Editing a minibinder against an archaeal Roadblock/LAMTOR2 domain

The target was a Roadblock/LAMTOR2 domain-containing protein from a Candidatus Lokiarchaeota archaeon, possibly a single domain of the full protein.

Target sequence: MADKDKVEQLLAEIMDQIPEVEGLIAADFDGNVLTGQTLTSMDHSKIVEETINVLYASKNLTKQIEKGDINEIRLSSDEGFTLIIFGKELIFIALTGTDAAPSLGLIVRNLSVALSQF

Its site spanned helical residues Q9, A12, E13, M15, D16, Q17, T98 and D99, strand residues V21, E22 and Q37, and loop residues I18, P19, E20, L39 and T40. This surface mixed acidic groups with nonpolar side chains.

The starting design was a helical minibinder of 77 residues: SPAARAINALYRAAGDTDEFVLALLRYNLELGVPERKELLAAFRPFVEEHANTPKVRRRFERAVLKMEFTIRRAEAQ

In silico complex, binder last:
Amino acid sequence: MADKDKVEQLLAEIMDQIPEVEGLIAADFDGNVLTGQTLTSMDHSKIVEETINVLYASKNLTKQIEKGDINEIRLSSDEGFTLIIFGKELIFIALTGTDAAPSLGLIVRNLSVALSQF
Amino acid sequence: SPAARAINALYRAAGDTDEFVLALLRYNLELGVPERKELLAAFRPFVEEHANTPKVRRRFERAVLKMEFTIRRAEAQ
């Protein structure tokens, strides 16, 4: 069982140190929000619900194309990026501005390292 | 002000809005709390002068929110 306080502190540190990150949400695979920090008021539970829907659709796609288990999802949108990284028990969702384009790989790596602790 | 001069220098050096915002936010991270507050205070009128489209205004306003977050985080520790 993941320690909410440890996850919350870790995400706040990443949010503080990586300027392109505008929000971080941690959830379990059942869609329960563990913790979240976003620069603007957002419905974290609804975001997680929609993320789970995207995950299921993406799993079906990777199965159809025979690429094995999905590891991450990156969404490119007009106002920025959504990075969805999967661990053993947790999902991290990172929200960024468009200024993150050159650093997406670094952000994903930092989140994956953090996620590996749970 | 030194803060206003820094903002203008970063703006002149940047090739687009994203490059400018990222440079500004990275510069902000190098500052102590009093200097972050000075930078934020100087950036607010800069936004009013240079936010020439709704998209640019939203980009700058998100940068303001991030600068505010970094101040609150530093003060809480």
């Amino acid at each position: 069982m993941a320690d909410k306080d440890k996850v919350e502190q870790l995400l706040a540190e990443i949010m503080d140190q990586i300027p392109e990150v505008e929000g971080l949400i941690a959830a379990d695979f059942d869609g329960n929000v563990l913790t979240g920090q976003t620069l603007t008021s957002m419905d974290h539970s609804k975001i997680v619900e929609e993320t789970i829907n995207v995950l299921y659709a993406s799993k079906n796609l990777t199965k159809q194309i025979e690429k094995g288990d999905i590891n991450e999802i990156r969404l490119s949108s007009d106002e920025g990026f959504t990075l969805i990284i999967f661990g053993k028990e947790l999902i991290f969702i990172a929200l960024t501005g468009t200024d993150a384009a050159p650093s997406l790989g670094l952000i994903v790596r930092n989140l994956s390292v953090a996620l590996s602790q749970f | 002000s030194p803060a206003a001069r820094a903002i203008n220098a970063l703006y002149r050096a940047a090739g687009d809005t994203d490059e400018f915002v990222l440079a500004l936010l990275r510069y902000n991270l190098e500052l102590g709390v009093p200097e972050r507050k000075e930078l934020l205070a100087a950036f607010r009128p800069f936004v009013e002068e240079h936010a020439n489209t709704p998209k640019v205004r939203r980009r700058f306003e998100r940068a303001v929110l991030k600068m505010e977050f970094t101040i609150r985080r530093a003060e809480a520790q």

It met the target mainly through helices 2 and 4. Each variant was made from the incumbent, the best design so far, and compared with it; all edits refer to binder positions. Structures and binding changes alike were computed, not measured, and reflect how a model judged each variant's interface.

1. R26Y left predicted binding about the same. On helix 2, the arginine had formed a salt bridge with target E20. Tyrosine hydrogen-bonded to E20 instead and packed against both it and P19, apparently an even trade. The starting design remained the incumbent.

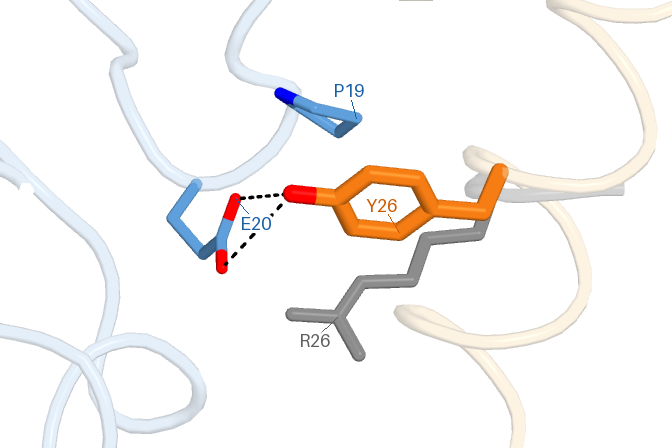
R26Y beside target P19 and E20, with the old side chain in gray, the new one in orange and target residues in blue. Dashes in these pictures mark polar contacts in a single prediction; the text counts only contacts that most of the models share.

2. R59E+L65F was predicted to destabilize the complex severely and was discarded. On helix 4, R59 had grazed target T98 and L65 had rested on target L39, but the variant could not be placed with confidence. A negative charge near an acidic surface, a bulkier ring at L39, or both might have been responsible.

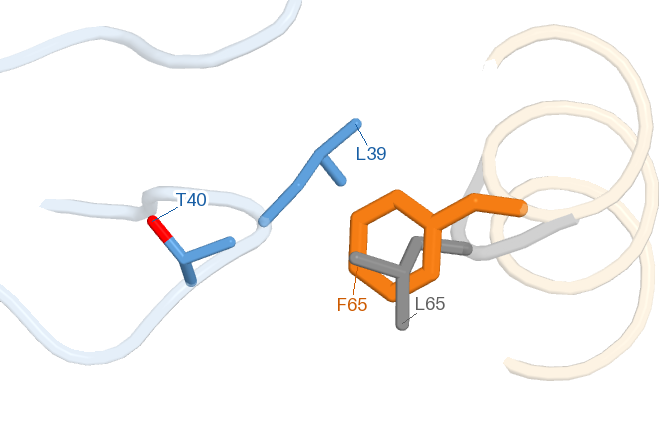
L65F with target L39 and T40.

3. With D18L+L22I, predicted binding hardly changed. Binder D18, on helix 2, had contacted target T98 and D99, and L22 had lain against target P19 and E20. Both replacements packed on P19 in a shifted pose. Binder V21 also reached P19, while binder L25 and L29 left it and R26 lost its salt bridge. Gains and losses seemed to cancel, and the incumbent stayed.

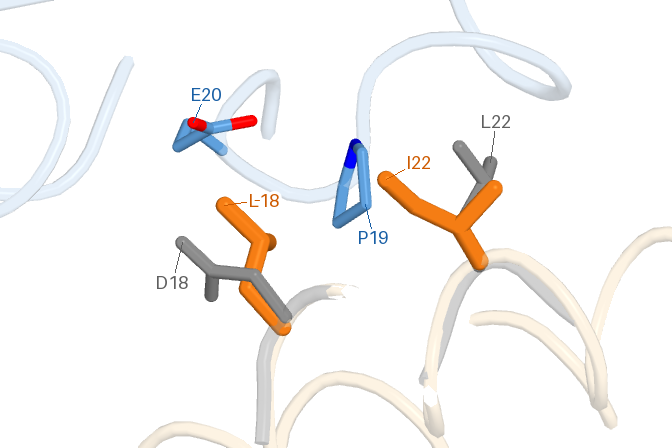
D18L+L22I near target P19 and E20, with the old binder laid onto the new pose.

4. R73Y was predicted to stabilize the complex. Near the end of helix 4, arginine had packed on target A12 and D16 and formed a salt bridge with E13. Tyrosine gave up the bridge but packed on all of these residues, suggesting that a broad ring suited this face of the target helix better than a flexible charge. This variant became the incumbent.

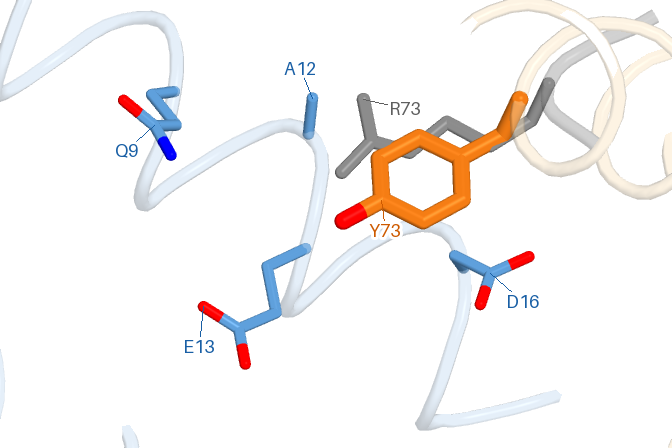
R73Y with target Q9, A12, E13 and D16.

5. T70M made little difference to predicted binding. Like threonine, methionine at this helix 4 position only brushed target D16. Elsewhere, binder R36 gained a salt bridge to D16, binder L29 moved from target P19 to D16 and Q17, and binder D18 let go of target T98. The rearrangement brought no net benefit and was not kept.

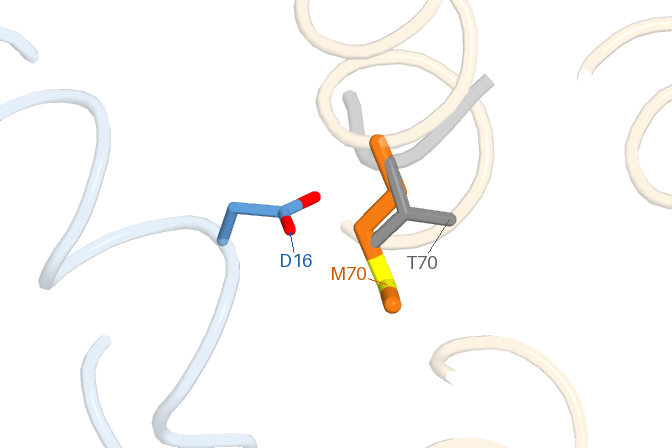
T70M next to target D16.

6. Predicted binding was weaker with K55R+R59N. On helix 4, K55 had only skimmed target D78 and E79, and its replacement gained a hydrogen bond to target T98. However, R59 in the incumbent formed salt bridges with target E22 and D99, whereas asparagine held no lasting contact. Losing those bridges plausibly outweighed the gain, though the edits were not separated. The pair was dropped.

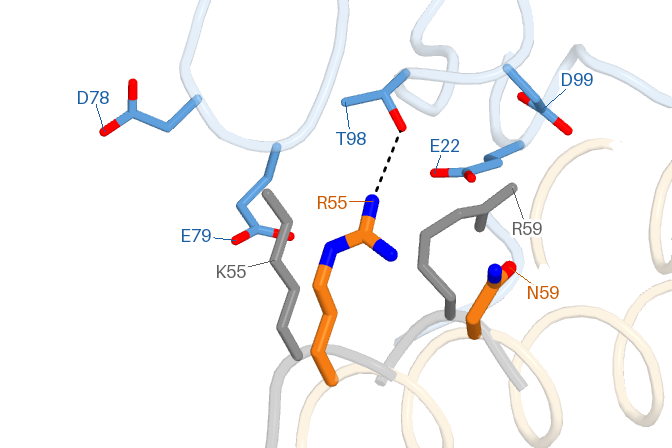
K55R+R59N among target E22, D78, E79, T98 and D99.

7. R62Q was predicted to diminish binding sharply and was rejected. This helix 4 arginine had made only glancing contact with target E22, L39 and E79, and glutamine was similarly loose against E22, L39 and T40. Direct contacts did not explain so large a change, although longer-range attraction to the glutamates may have mattered.

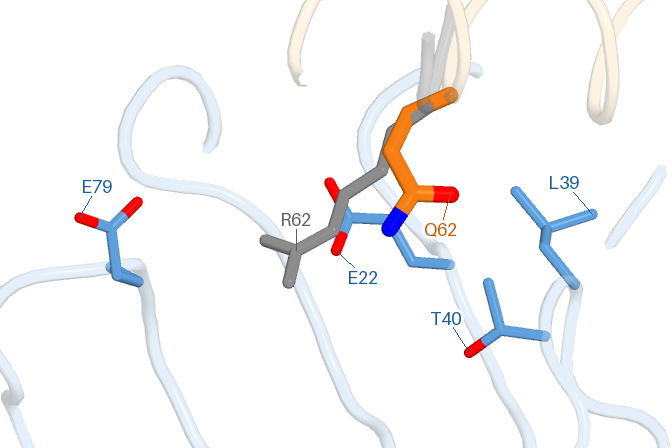
R62Q near target E22, L39, T40 and E79.

8. Y27L+Y73R was predicted to destabilize the complex, so the incumbent stood. Position 27, on helix 2, had no consistent target contact with either side chain. Restoring arginine at 73 recovered the salt bridge to target E13 at the expense of packing on it. This agreed with variant 4 in favoring tyrosine, though Y27L could have contributed indirectly.

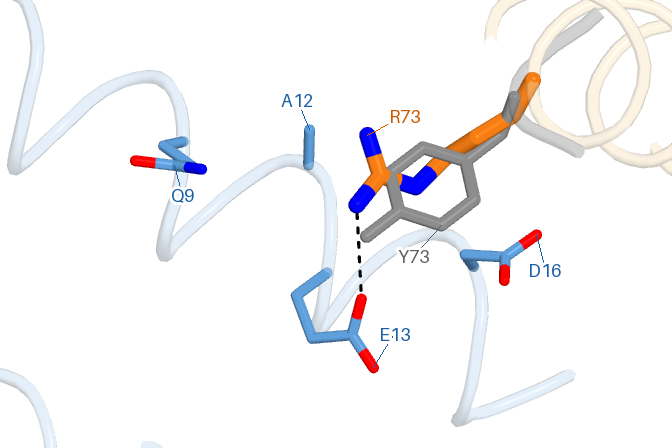
Y73R with target Q9, A12, E13 and D16.

9. R59P weakened predicted binding and was set aside. The salt bridges to target E22 and D99 vanished, and a new one between binder R36 and target D16 did not compensate. Proline can distort a helix, but glutamate and asparagine had also appeared here in poorer variants, making loss of the positive charge the simplest shared explanation.

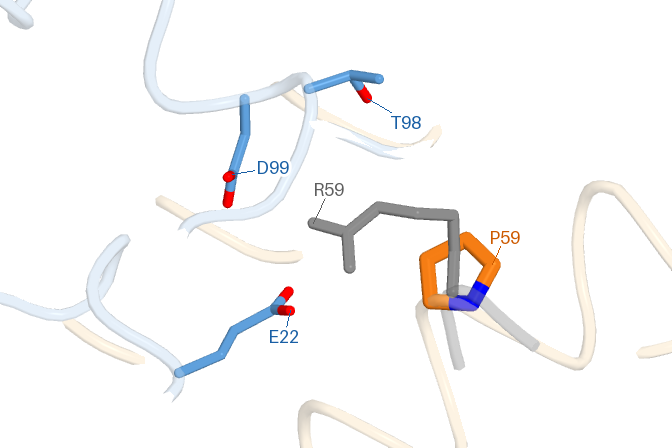
R59P near target E22, T98 and D99.

10. R26Y+L29K was predicted to boost binding. Y26 again exchanged a salt bridge for packing on target P19 and E20 and a hydrogen bond to E20. One turn along helix 2, lysine preserved leucine's contact with P19 while also packing on and hydrogen-bonding to target Q17. Binder R36 bridged to target D16, although binder D18 and R58 lost contacts with target T98 and E79, respectively. R26Y alone had been neutral in an earlier background, hinting at a role for lysine, but L29K was never tested alone. Both edits entered the incumbent.

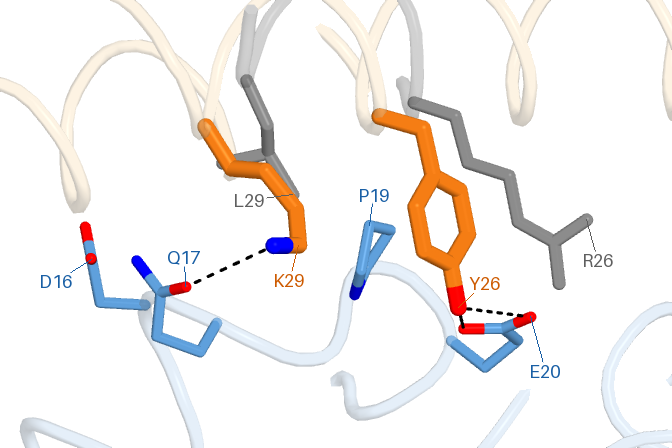
R26Y+L29K with target D16, Q17, P19 and E20.

11. T70M, applied to this new incumbent, gave stronger predicted binding and was carried forward. Where threonine had grazed target D16, methionine now packed against it, as did neighboring binder F69. The edit had been neutral in variant 5, so the changes on helix 2 may have seated the binder where the longer side chain could help.

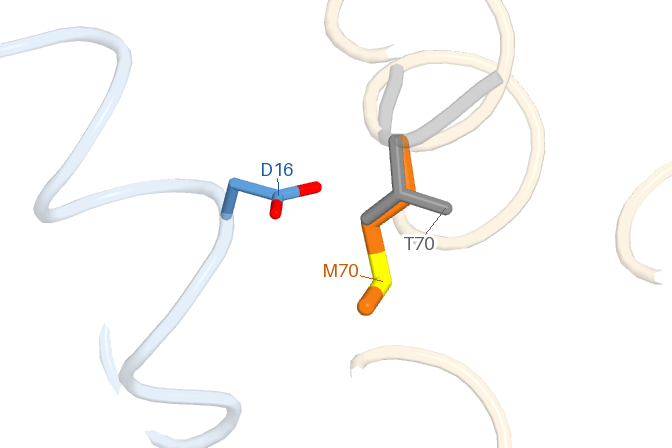
T70M beside target D16.

12. Predicted binding was much weaker for L22Y+K29E, which was not kept. Binder L22 had packed on target P19, E20 and D99; tyrosine packed only on P19 and hydrogen-bonded to E20. Glutamate at 29 held on to target Q17 but lost P19 and put a negative charge close to target D16. The pose shifted, and binder Y26 lost its P19 packing and E20 hydrogen bond. Added bulk and charge repulsion were both plausible causes.

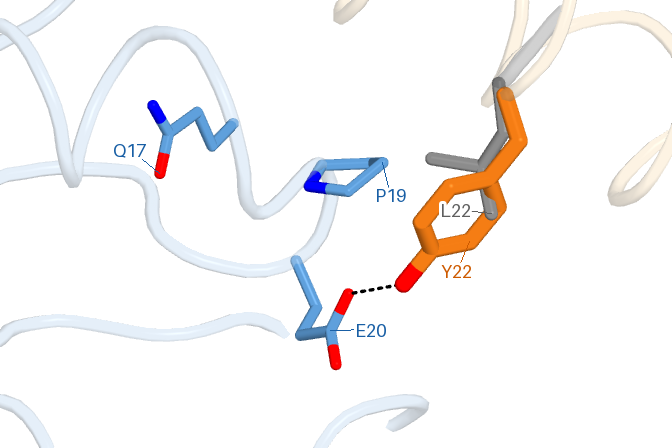
L22Y near target Q17, P19 and E20, with the old binder laid onto the new pose.

13. K66R was predicted to destabilize the complex greatly, and lysine was retained. From helix 4, lysine had hydrogen-bonded to the backbone of target M15, I18 and V21 while packing on P19 and L39. Arginine kept the charge and the packing, but its backbone hydrogen bond went to P19 instead. The pocket of backbone carbonyls seemed to fit lysine's compact amino group better than a broad, flat guanidinium.

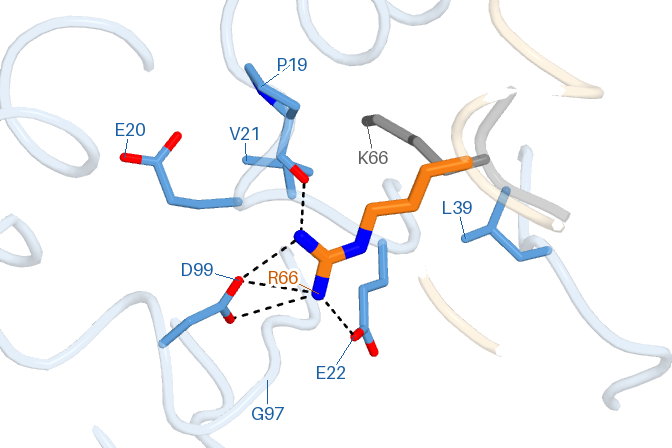
K66R with target P19, E20, V21, E22 and L39.

14. L22E+L65F was predicted to diminish binding drastically and was abandoned. The leucines had packed on target P19, E20 and D99 and on target L39, respectively; without them, no reliable pose emerged. Glutamate at 22 could have been repelled by the nearby acids. L65F had also been part of variant 2, which lost its pose too, casting suspicion on the ring without isolating its effect.

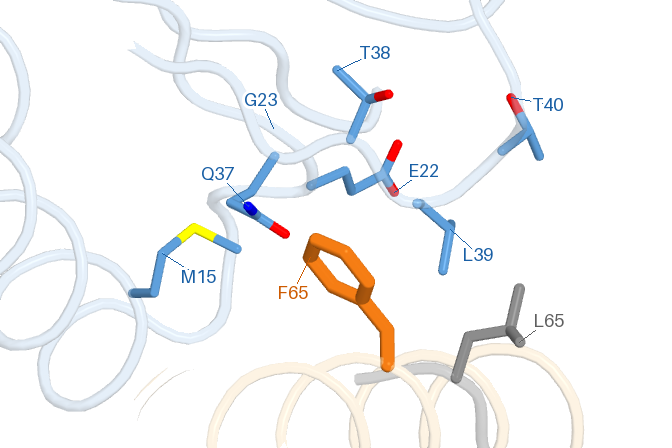
L65F among target M15, E22, Q37, L39 and T40.

15. L25I+R36S made predicted binding far weaker, leaving the incumbent in place. Isoleucine on helix 2 still packed on target P19, as leucine had, but serine on helix 3 lost arginine's salt bridge to target D16. Binder Y26 also came away from target E20, and new polar contacts from binder D18, R58 and R59 did not make up the difference. Either the lost bridge or altered packing around the branched isoleucine could have been at fault.

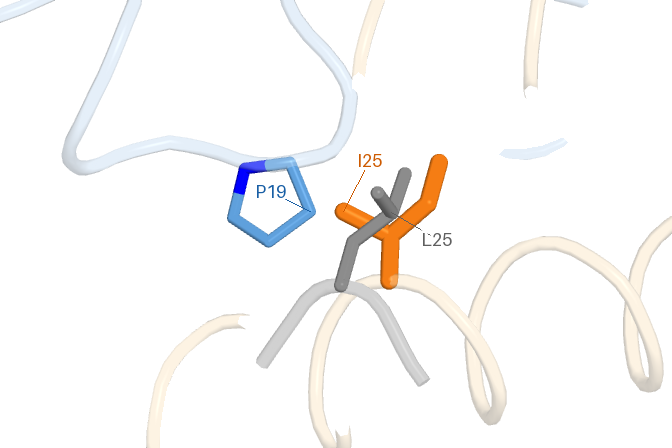
L25I against target P19.

16. K29Y was predicted to destabilize the complex markedly and was rejected. Tyrosine packed on target D16 and Q17 but lacked lysine's hydrogen bond to Q17 and contact with P19. Binder Y26 stopped packing on target E20, and binder R59 lost its bridge to target D99. Like variant 12, this suggested that the position favored a slim, positive side chain able to span Q17 and P19.

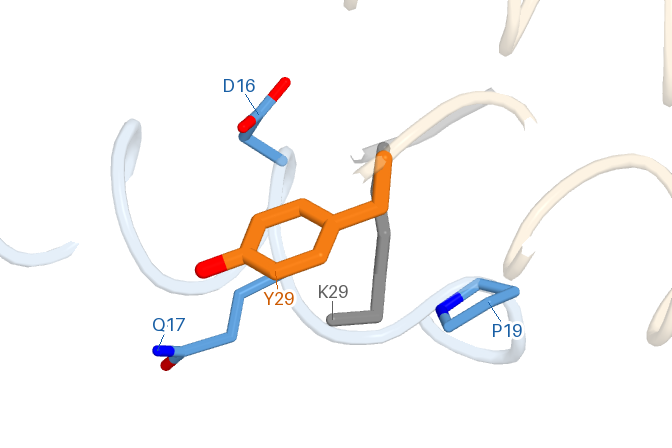
K29Y with target D16, Q17 and P19.

17. With K66E, predicted binding fell steeply, and the edit was discarded. Glutamate still packed on target P19 and L39, but its carboxylate could not donate hydrogen bonds to the backbone of M15, I18 and V21. Binder K29 and M70 also lost packing. Both replacements at 66 had preserved the position's own packing, pointing to lysine's particular hydrogen bonds as the important feature.

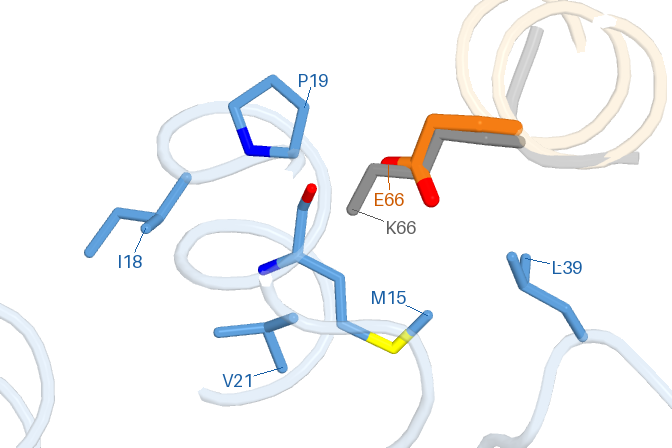
K66E with target M15, I18, P19, V21 and L39.

18. R36K was predicted to diminish binding and was not adopted. Despite its charge, lysine did not maintain the salt bridge to target D16. Binder M70 left D16 and binder K29 left target P19, while contacts gained elsewhere fell short. Serine had also failed to engage D16, so arginine's reach and forked tip probably helped from this position on helix 3.

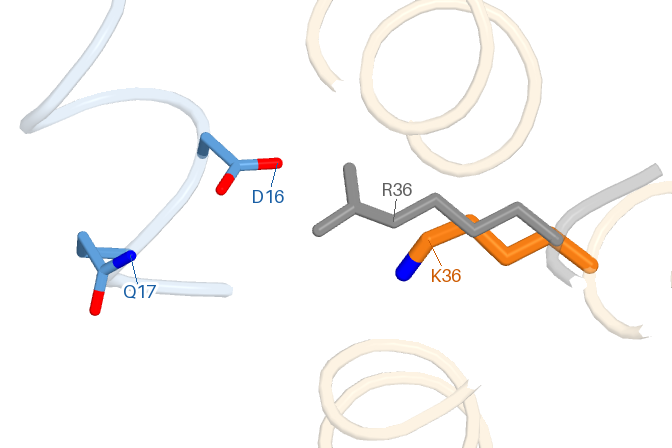
R36K near target D16 and Q17.

The best design overall was variant 11, carrying R26Y+L29K+T70M+R73Y. Its predicted binding was far stronger than that of the starting design, and its interface was modelled with confidence.

Final sequence: SPAARAINALYRAAGDTDEFVLALLYYNKELGVPERKELLAAFRPFVEEHANTPKVRRRFERAVLKMEFMIRYAEAQ

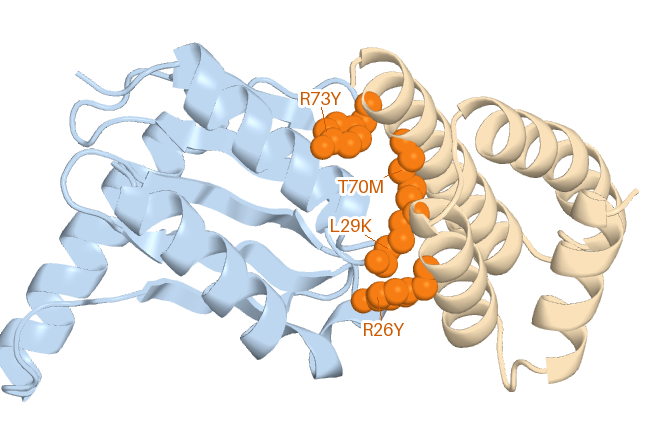
The whole final complex, with the target in pale blue, the binder in pale orange and side chains that differ from the start as orange spheres.

The predictions favored a binder with lysine at 66, donating hydrogen bonds to the backbone of target M15, I18 and V21. Around it, binder L22, L25, Y26 and K29 covered target P19, with Y26 also bonding to target E20 and K29 to target Q17. Binder L65 lay on target L39. Large, uncharged side chains suited the target helix bearing A12, E13 and D16, as supplied by binder F69, Y73 and, once helix 2 had been edited, M70. Arginines at 36, 59 and 62 were favored opposite target D16, D99 and E22, respectively.

The predictions argued against swapping lysine and arginine at 36 or 66, removing the positive charge at 59, 62 or 66, and placing tyrosine at 29. Glutamate at 22 or 29 and aromatic rings at 22 or 65 also looked best avoided, though these were seen only in paired edits. Across this acidic site, positive charge appeared to help where the side chain's length and shape also fitted its partner.